Interviewer: The target is mitomycin resistance protein, with this sequence: MKTPDRKTVSQLEQLPNIGPAMGKDLRLLDIHHPRQLIGKDPFTLYSELCTLTKTRHDPCVIDVFMSVIHFMEGGEARPWWTFTDERKKRTGN

The starting minibinder is: NNLSNKEETKKAFDKLEKKYGKDYISDEETYEEHLEVALELAEKYDLKKLLGGIKIFFKFGGDITAEEFKEMLKKYLN

Predicted starting complex, target first:
């Protein structure tokens, strides 16, 4: 897993858990720089992505959003699947 | 039958690796380690769910170890 320096990360694909496909999705959400993730709500991002793409994405996408927002807000870089229990607790899914 | 599941798993893994994997798999050793994990789990888990988990891995991307990949798949499958 990527573990970049939060202070110097400048491209989306440098973020933990973010490959080319997720970088493209974030850009669809008008997120072009990692700092734009600070203060975002992962569930709102997921809902907007599903609307924009007219697709019901796998709920694990929420876990990925949780992970990168957590990282940019000062948290440790963690694998996205470590957020699944928190997501299920909040949504029952 | 487990042999058929392993064959289908390898086929799907290679297809997904070709489609997404150039930014993820850096060498043959890494490929073999991750494939071995997928084939091991093909004996224990539903094939359809496993292929879904493998797709998620390749789509999200990232340099994770074979041990981390196994942890991810088990979390997704359970």
């Amino acid at each position: 897993m990527k573990t970049p320096d939060r202070k110097t990360v400048s491209q989306l694909e440098q973020l933990p858990n973010i490959g080319p496909a997720m970088g493209k999705d974030l850009r669809l959400l008008d997120i072009h720089h990692p700092r734009q993730l600070i203060g975002k709500d992962p569930f709102t991002l997921y809902s907007e992505l599903c609307t924009l793409t007219k697709t019901r994405h796998d709920p694990c996408v929420i876990d990925v959003f949780m992970s990168v927002i957590h990282f940019m807000e000062g948290g440790e870089a963690r694998p996205w699947w470590t957020f699944t229990d928190e997501r299920k607790k909040r949504t029952g899914n | 039958n487990n042999l058929s599941n392993k064959e289908e798993t390898k086929k799907a893994f290679d297809k997904l690796e070709k489609k997404y994997g150039k930014d993820y798999i850096s060498d043959e050793e890494t490929y073999e380690e991750h494939l071995e994990v997928a084939l091991e789990l093909a004996e224990k888990y539903d094939l359809k769910k496993l292929l879904g988990g493998i797709k998620i891995f390749f789509k999200f991307g990232g340099d994770i170890t074979a041990e981390e990949f196994k942890e991810m798949l088990k979390k997704y499958l359970n």

All structures and effects on binding here are computational predictions, not measurements.

How does I56A/D63S in the binder fare?

Designer: Ile56, in helix 3, rests against the target's Asp58 and Trp80, while loop residue Asp63 shares a backbone hydrogen bond with target Met1. Predicted affinity is about the same, so the starting design remains the template, the sequence that further substitutions build on. Ala56 keeps only Trp80, and Ser63 has no stable contact. The lost interactions may contribute little, though the substitutions could also offset each other.

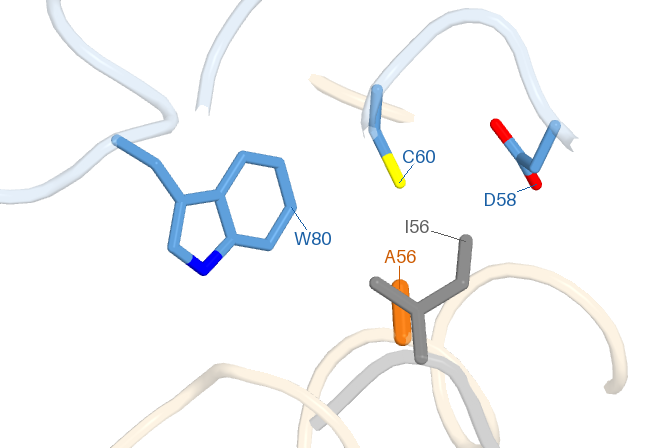
I56A near target Asp58, Cys60 and Trp80, with the old side chain gray, the new one orange and target residues blue. Each close-up shows one of several predicted models, with close polar atoms joined by dashes; the text counts only contacts that most of the models share.

Interviewer: What about I56M, replacing that same contact with target Asp58 and Trp80?

Designer: Predicted affinity is far higher, and this becomes the template. Met56 lies against target Asp58 and Cys60. Binder Lys59 also gains a salt bridge to target Asp25, and binder Tyr76 settles against Asp58. Flexible, unbranched methionine probably fits here in a way that helps its neighbours engage.

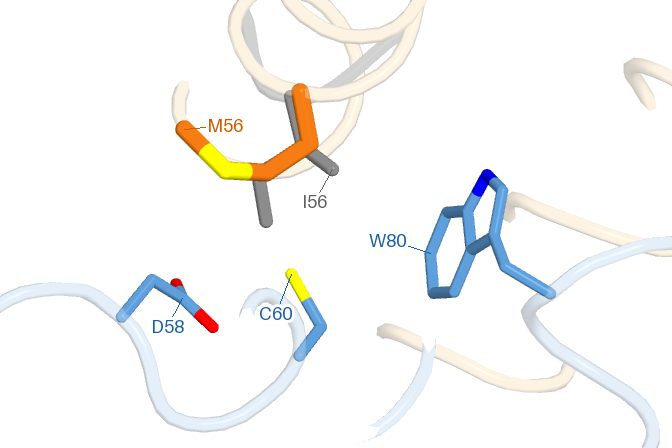
I56M beside target Asp58, Cys60 and Trp80.

Interviewer: What happens with M72Y?

Designer: Met72, in helix 4, sits against the target's Trp80 and Trp81. The variant is a much poorer predicted binder. Tyr72 still touches both, but other contacts disappear: binder Tyr24 with target Pro20, binder Glu68 with Trp81, and the Lys59 salt bridge. The rigid ring may push the binder out of position.

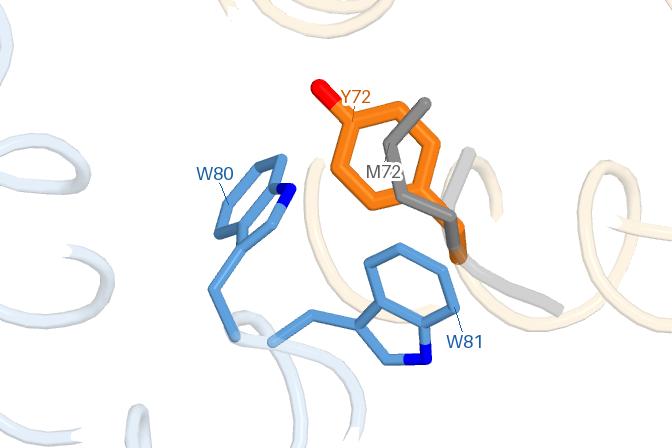
M72Y beside target Trp80 and Trp81.

Interviewer: And G53A/M56N, both in helix 3?

Designer: Gly53 has no stable target contact, while Met56 touches target Asp58 and Cys60. The pair underperforms badly in silico. Ala53 makes no lasting contact either. Asn56 hydrogen-bonds to Asp58 and touches target Trp80 but leaves Cys60, while binder Tyr76 loses Asp58 and Lys59 loses its salt bridge. I suspect the polar asparagine, but this variant cannot separate the two substitutions.

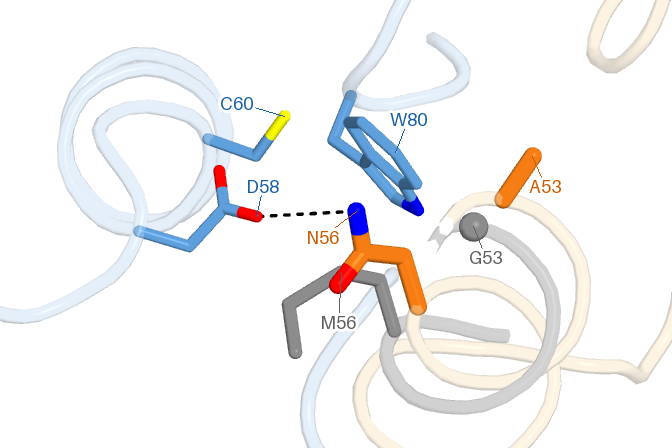
G53A/M56N with target Asp58, Cys60 and Trp80.

Interviewer: What does E32K/K59Y do?

Designer: Glu32, in helix 2, has no persistent partner on the target. Lys59, in helix 3, touches target Ala21 and pairs with Asp25. This is a better predicted binder, and both substitutions enter the template. Tyr59 keeps Ala21, hydrogen-bonds to Asp25 and adds target Met22, whereas Lys32 stays unengaged. A ring offering both nonpolar contact and a hydroxyl is a plausible explanation, although its effect is not isolated.

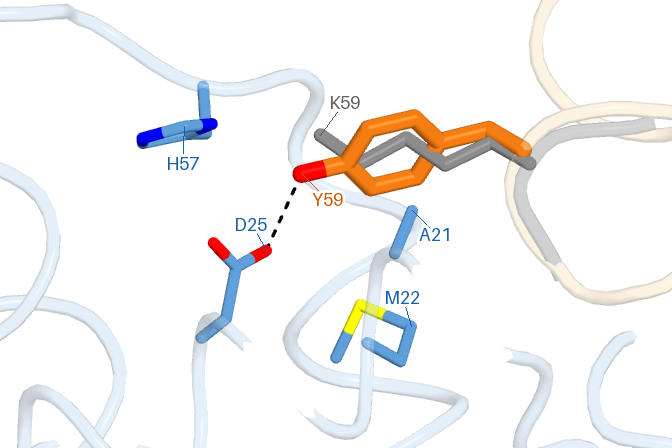
K59Y among target Ala21, Met22, Asp25 and His57.

Interviewer: Suppose M56N comes alone, replacing the methionine that touches target Asp58 and Cys60?

Designer: Predicted affinity is far lower. Asn56 again hydrogen-bonds to Asp58 and touches target Trp80, while binder Tyr76 picks up Cys60. So asparagine is damaging without G53A. Its hydrogen bond probably cannot repay the cost of taking an amide out of water and losing methionine's packing.

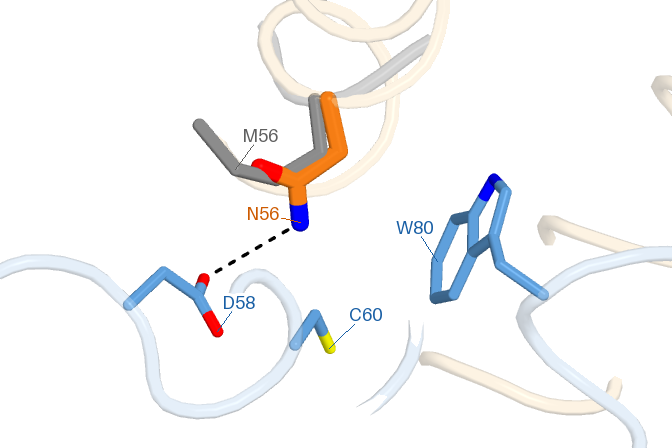
M56N near target Asp58, Cys60 and Trp80.

Interviewer: And M56R, at that same spot against target Asp58 and Cys60?

Designer: It is a far poorer predicted binder. Arg56 forms a salt bridge with Asp58 and touches target Cys60 and Trp80. However, binder Tyr76 loses its hold on Asp58 and instead contacts target Cys60, Trp80 and Trp81. Arginine may be competing for the aspartate, so an attractive charge pair comes at the expense of an existing hydrogen bond.

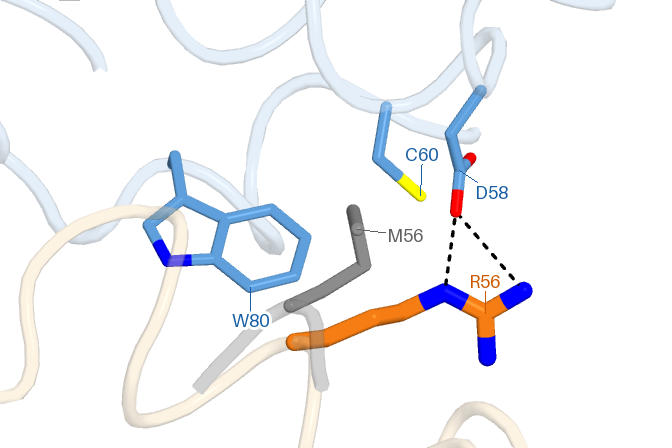
M56R near target Asp58, Cys60 and Trp80.

Interviewer: How about K22S?

Designer: Binder Lys22 lies in a loop and makes no lasting target contact. The variant outperforms the template in silico and replaces it. Ser22 has no stable contact either, so the contacts do not explain the gain.

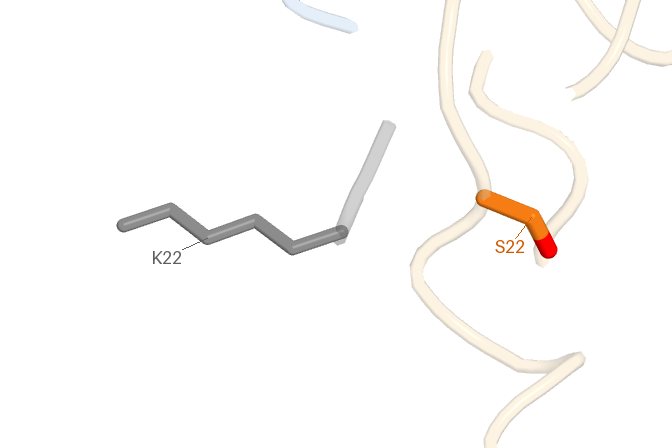
K22S, with the old binder overlaid on the new pose and no target residue close enough to draw.

Interviewer: What comes of K75R?

Designer: Lys75, in helix 4, lies along target Trp81 and Thr84 and forms a salt bridge with Asp85. Predicted affinity is lower. Arg75 retains only Trp81. The charge is unchanged, which suggests that lysine's particular reach and shape matter here.

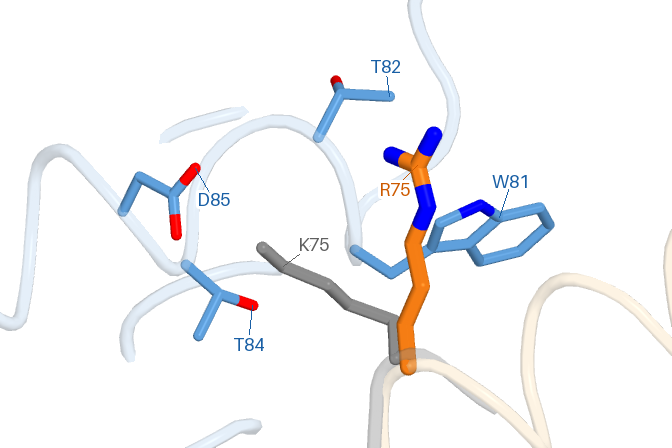
K75R with target Trp81, Thr82, Thr84 and Asp85.

Interviewer: And Y59I?

Designer: Tyr59 covers target Ala21 and Met22 and hydrogen-bonds to Asp25. The variant underperforms by a wide margin in silico. Ile59 touches only Met22. It has no hydroxyl to offer Asp25 and is probably too short to span the patch.

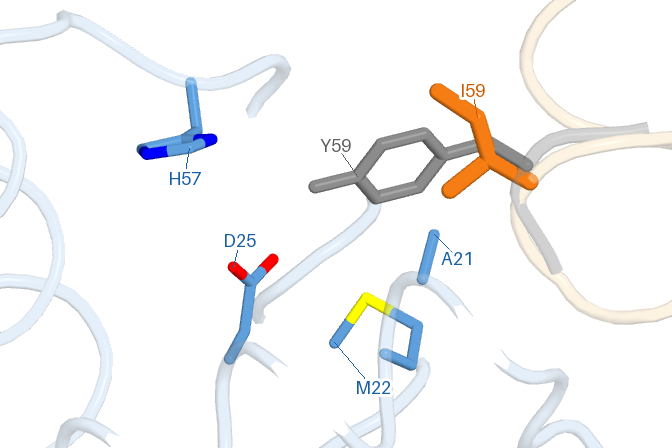
Y59I among target Ala21, Met22, Asp25 and His57.

Interviewer: What if Y59V replaces that tyrosine against target Ala21, Met22 and Asp25?

Designer: It is a poorer predicted binder than the template. Val59 likewise keeps only Met22, again suggesting that nonpolar character alone is insufficient. The contacts do not show why valine costs less than isoleucine.

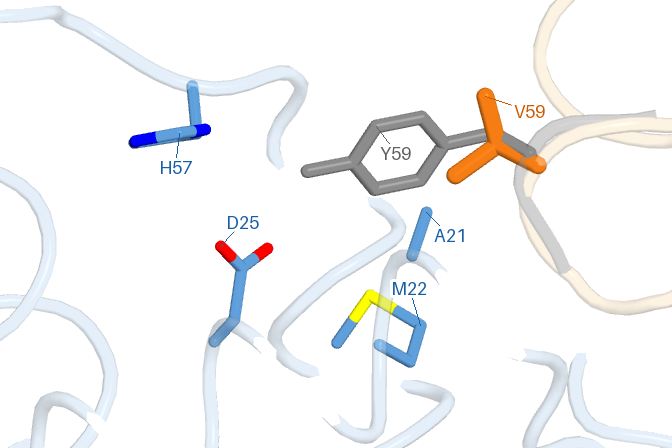
Y59V among target Ala21, Met22, Asp25 and His57.

Interviewer: How does E71K/K75Y turn out?

Designer: In helix 4, Glu71 only grazes target Trp81, while Lys75 engages Trp81, Thr84 and Asp85. Predicted affinity is much lower. Lys71 has no stable contact. Tyr75 touches Trp81 and Thr84 and hydrogen-bonds to the latter, but the Asp85 salt bridge is gone. That loss echoes K75R and may be responsible, though E71K could contribute.

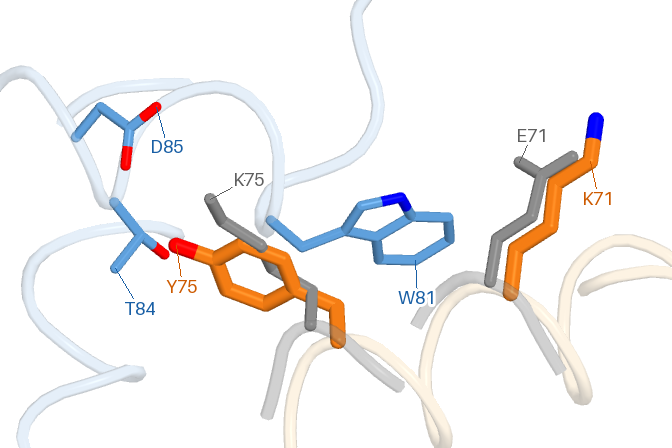
E71K/K75Y with target Trp81, Thr84 and Asp85.

Interviewer: What about M56A, shortening the side chain that meets target Asp58 and Cys60?

Designer: It underperforms in silico. Ala56 makes only glancing contact with target Cys60 and Trp80. The penalty is smaller than for asparagine or arginine, so leaving this space underfilled seems less costly than putting a polar group in it.

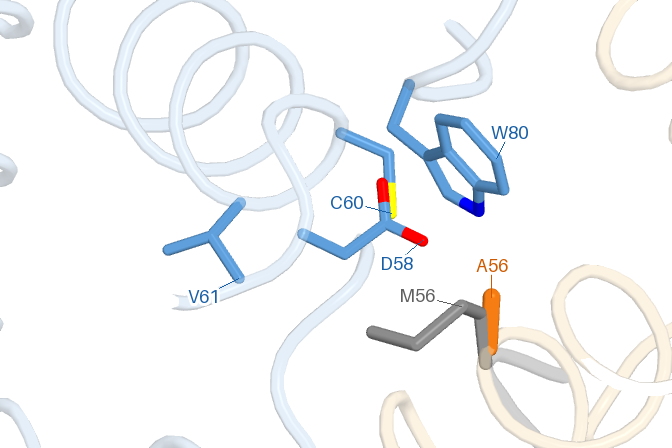
M56A near target Asp58, Cys60, Val61 and Trp80.

Interviewer: And Y59M/M72I together?

Designer: Tyr59 engages target Ala21, Met22 and Asp25, and Met72 leans on target Trp80 and Trp81. The result is a far poorer predicted binder. The prediction cannot place it reliably on the target, so there are no new contacts to interpret. Disturbing both patches may be too much, but neither substitution can be singled out.

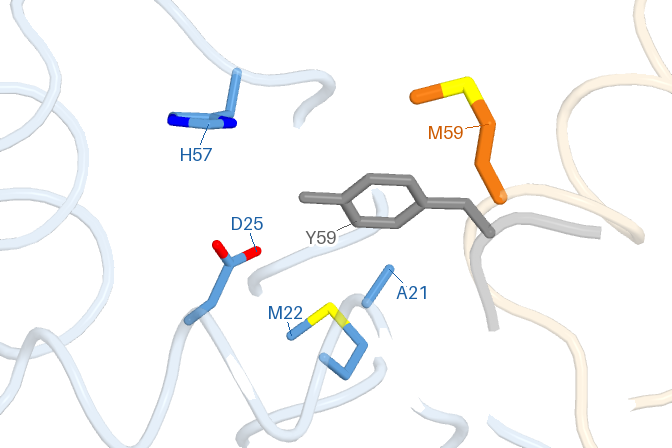
Y59M with target Ala21, Met22, Asp25 and His57.

Interviewer: What does F60N change?

Designer: Phe60, in helix 3, nestles among the target's Met22, Cys60, Val61, Val64 and Trp80, and its backbone hydrogen-bonds to that of target Gly19. Predicted affinity is far lower. Asn60 keeps only Trp80, although binder Asp63 gains a hydrogen bond to the backbone of target Lys2. A small amide is probably a poor match for this hydrophobic pocket.

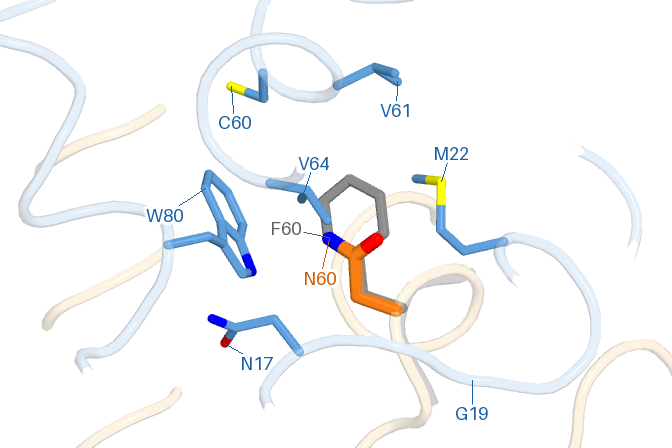
F60N with target Gly19, Met22, Cys60, Val61, Val64 and Trp80.

Interviewer: How does I64A fare?

Designer: Binder Ile64, in a loop, rests on target Trp81. This variant is a better predicted binder and becomes the template. Ala64 hardly reaches Trp81, while binder Asp63 gains a hydrogen bond to the backbone of target Lys2. A smaller side chain may let the loop settle more favorably, though F60N shows that this bond does not guarantee a gain.

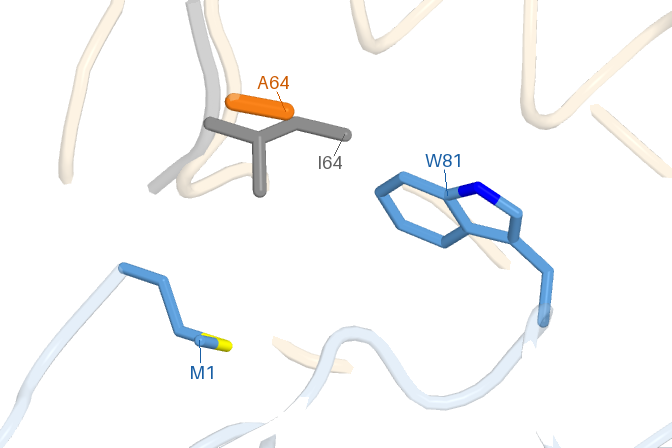
I64A near target Met1 and Trp81.

Interviewer: And F60L, where phenylalanine fills the target's hydrophobic pocket and makes the backbone bond to Gly19?

Designer: It underperforms heavily in silico. Leu60 keeps target Met22, Val64 and Trp80 but loses Cys60, Val61 and the Gly19 bond. Binder Tyr20 also loses target Ala21, and binder Asp63 its bond to target Lys2. The pocket seems to need the ring's size and shape as well as its nonpolar character.

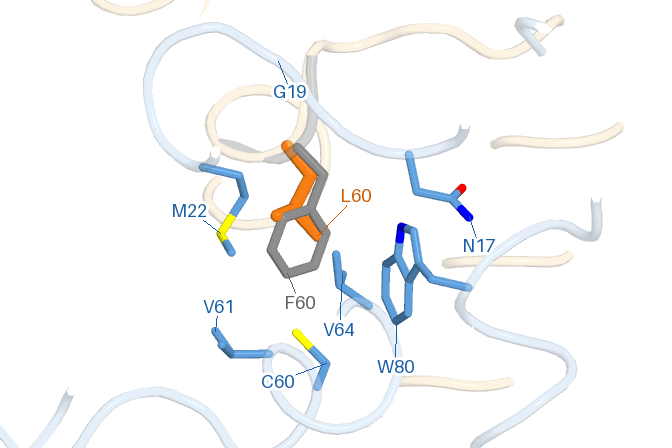
F60L with target Gly19, Met22, Cys60, Val61, Val64 and Trp80.

Interviewer: Which design is best overall?

Designer: The template carrying K22S/E32K/I56M/K59Y/I64A. Its predicted affinity is far higher than the starting design's, and its interface is modelled with confidence.

Its sequence is: NNLSNKEETKKAFDKLEKKYGSDYISDEETYKEHLEVALELAEKYDLKKLLGGIKMFFYFGGDATAEEFKEMLKKYLN

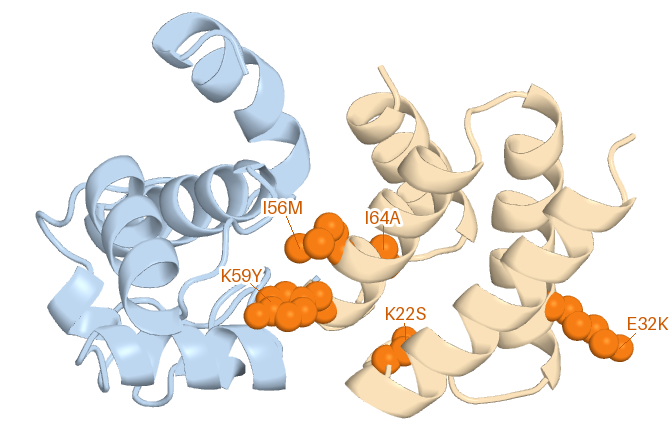
The final complex, with the target pale blue, the binder pale orange and side chains that differ from the start as orange spheres.

Interviewer: What does this target want from a binder?

Designer: The predictions favor a closely fitted nonpolar core with specific polar contacts around it. On binder helix 3, that means Phe60 in the pocket formed by target Met22, Cys60, Val61, Val64 and Trp80. Beside it, position 56 suits a flexible, nonpolar methionine against target Asp58 and Cys60, and position 59 suits a tyrosine that covers target Ala21 and Met22 while reaching Asp25.

On helix 4, they favor Met72 against the target's Trp80 and Trp81, Lys75 paired with target Asp85, and Tyr76 left free to hydrogen-bond with target Asp58. In the binder's loops, a small alanine is preferred at 64 and, for unclear reasons, serine at 22.

They argue against polar or very small replacements for Met56, short branched residues at 59, loss of the ring at 60, tyrosine at 72 and even the conservative arginine at 75. A new hydrogen bond or salt bridge has to be weighed against the packing and neighbouring contacts it displaces.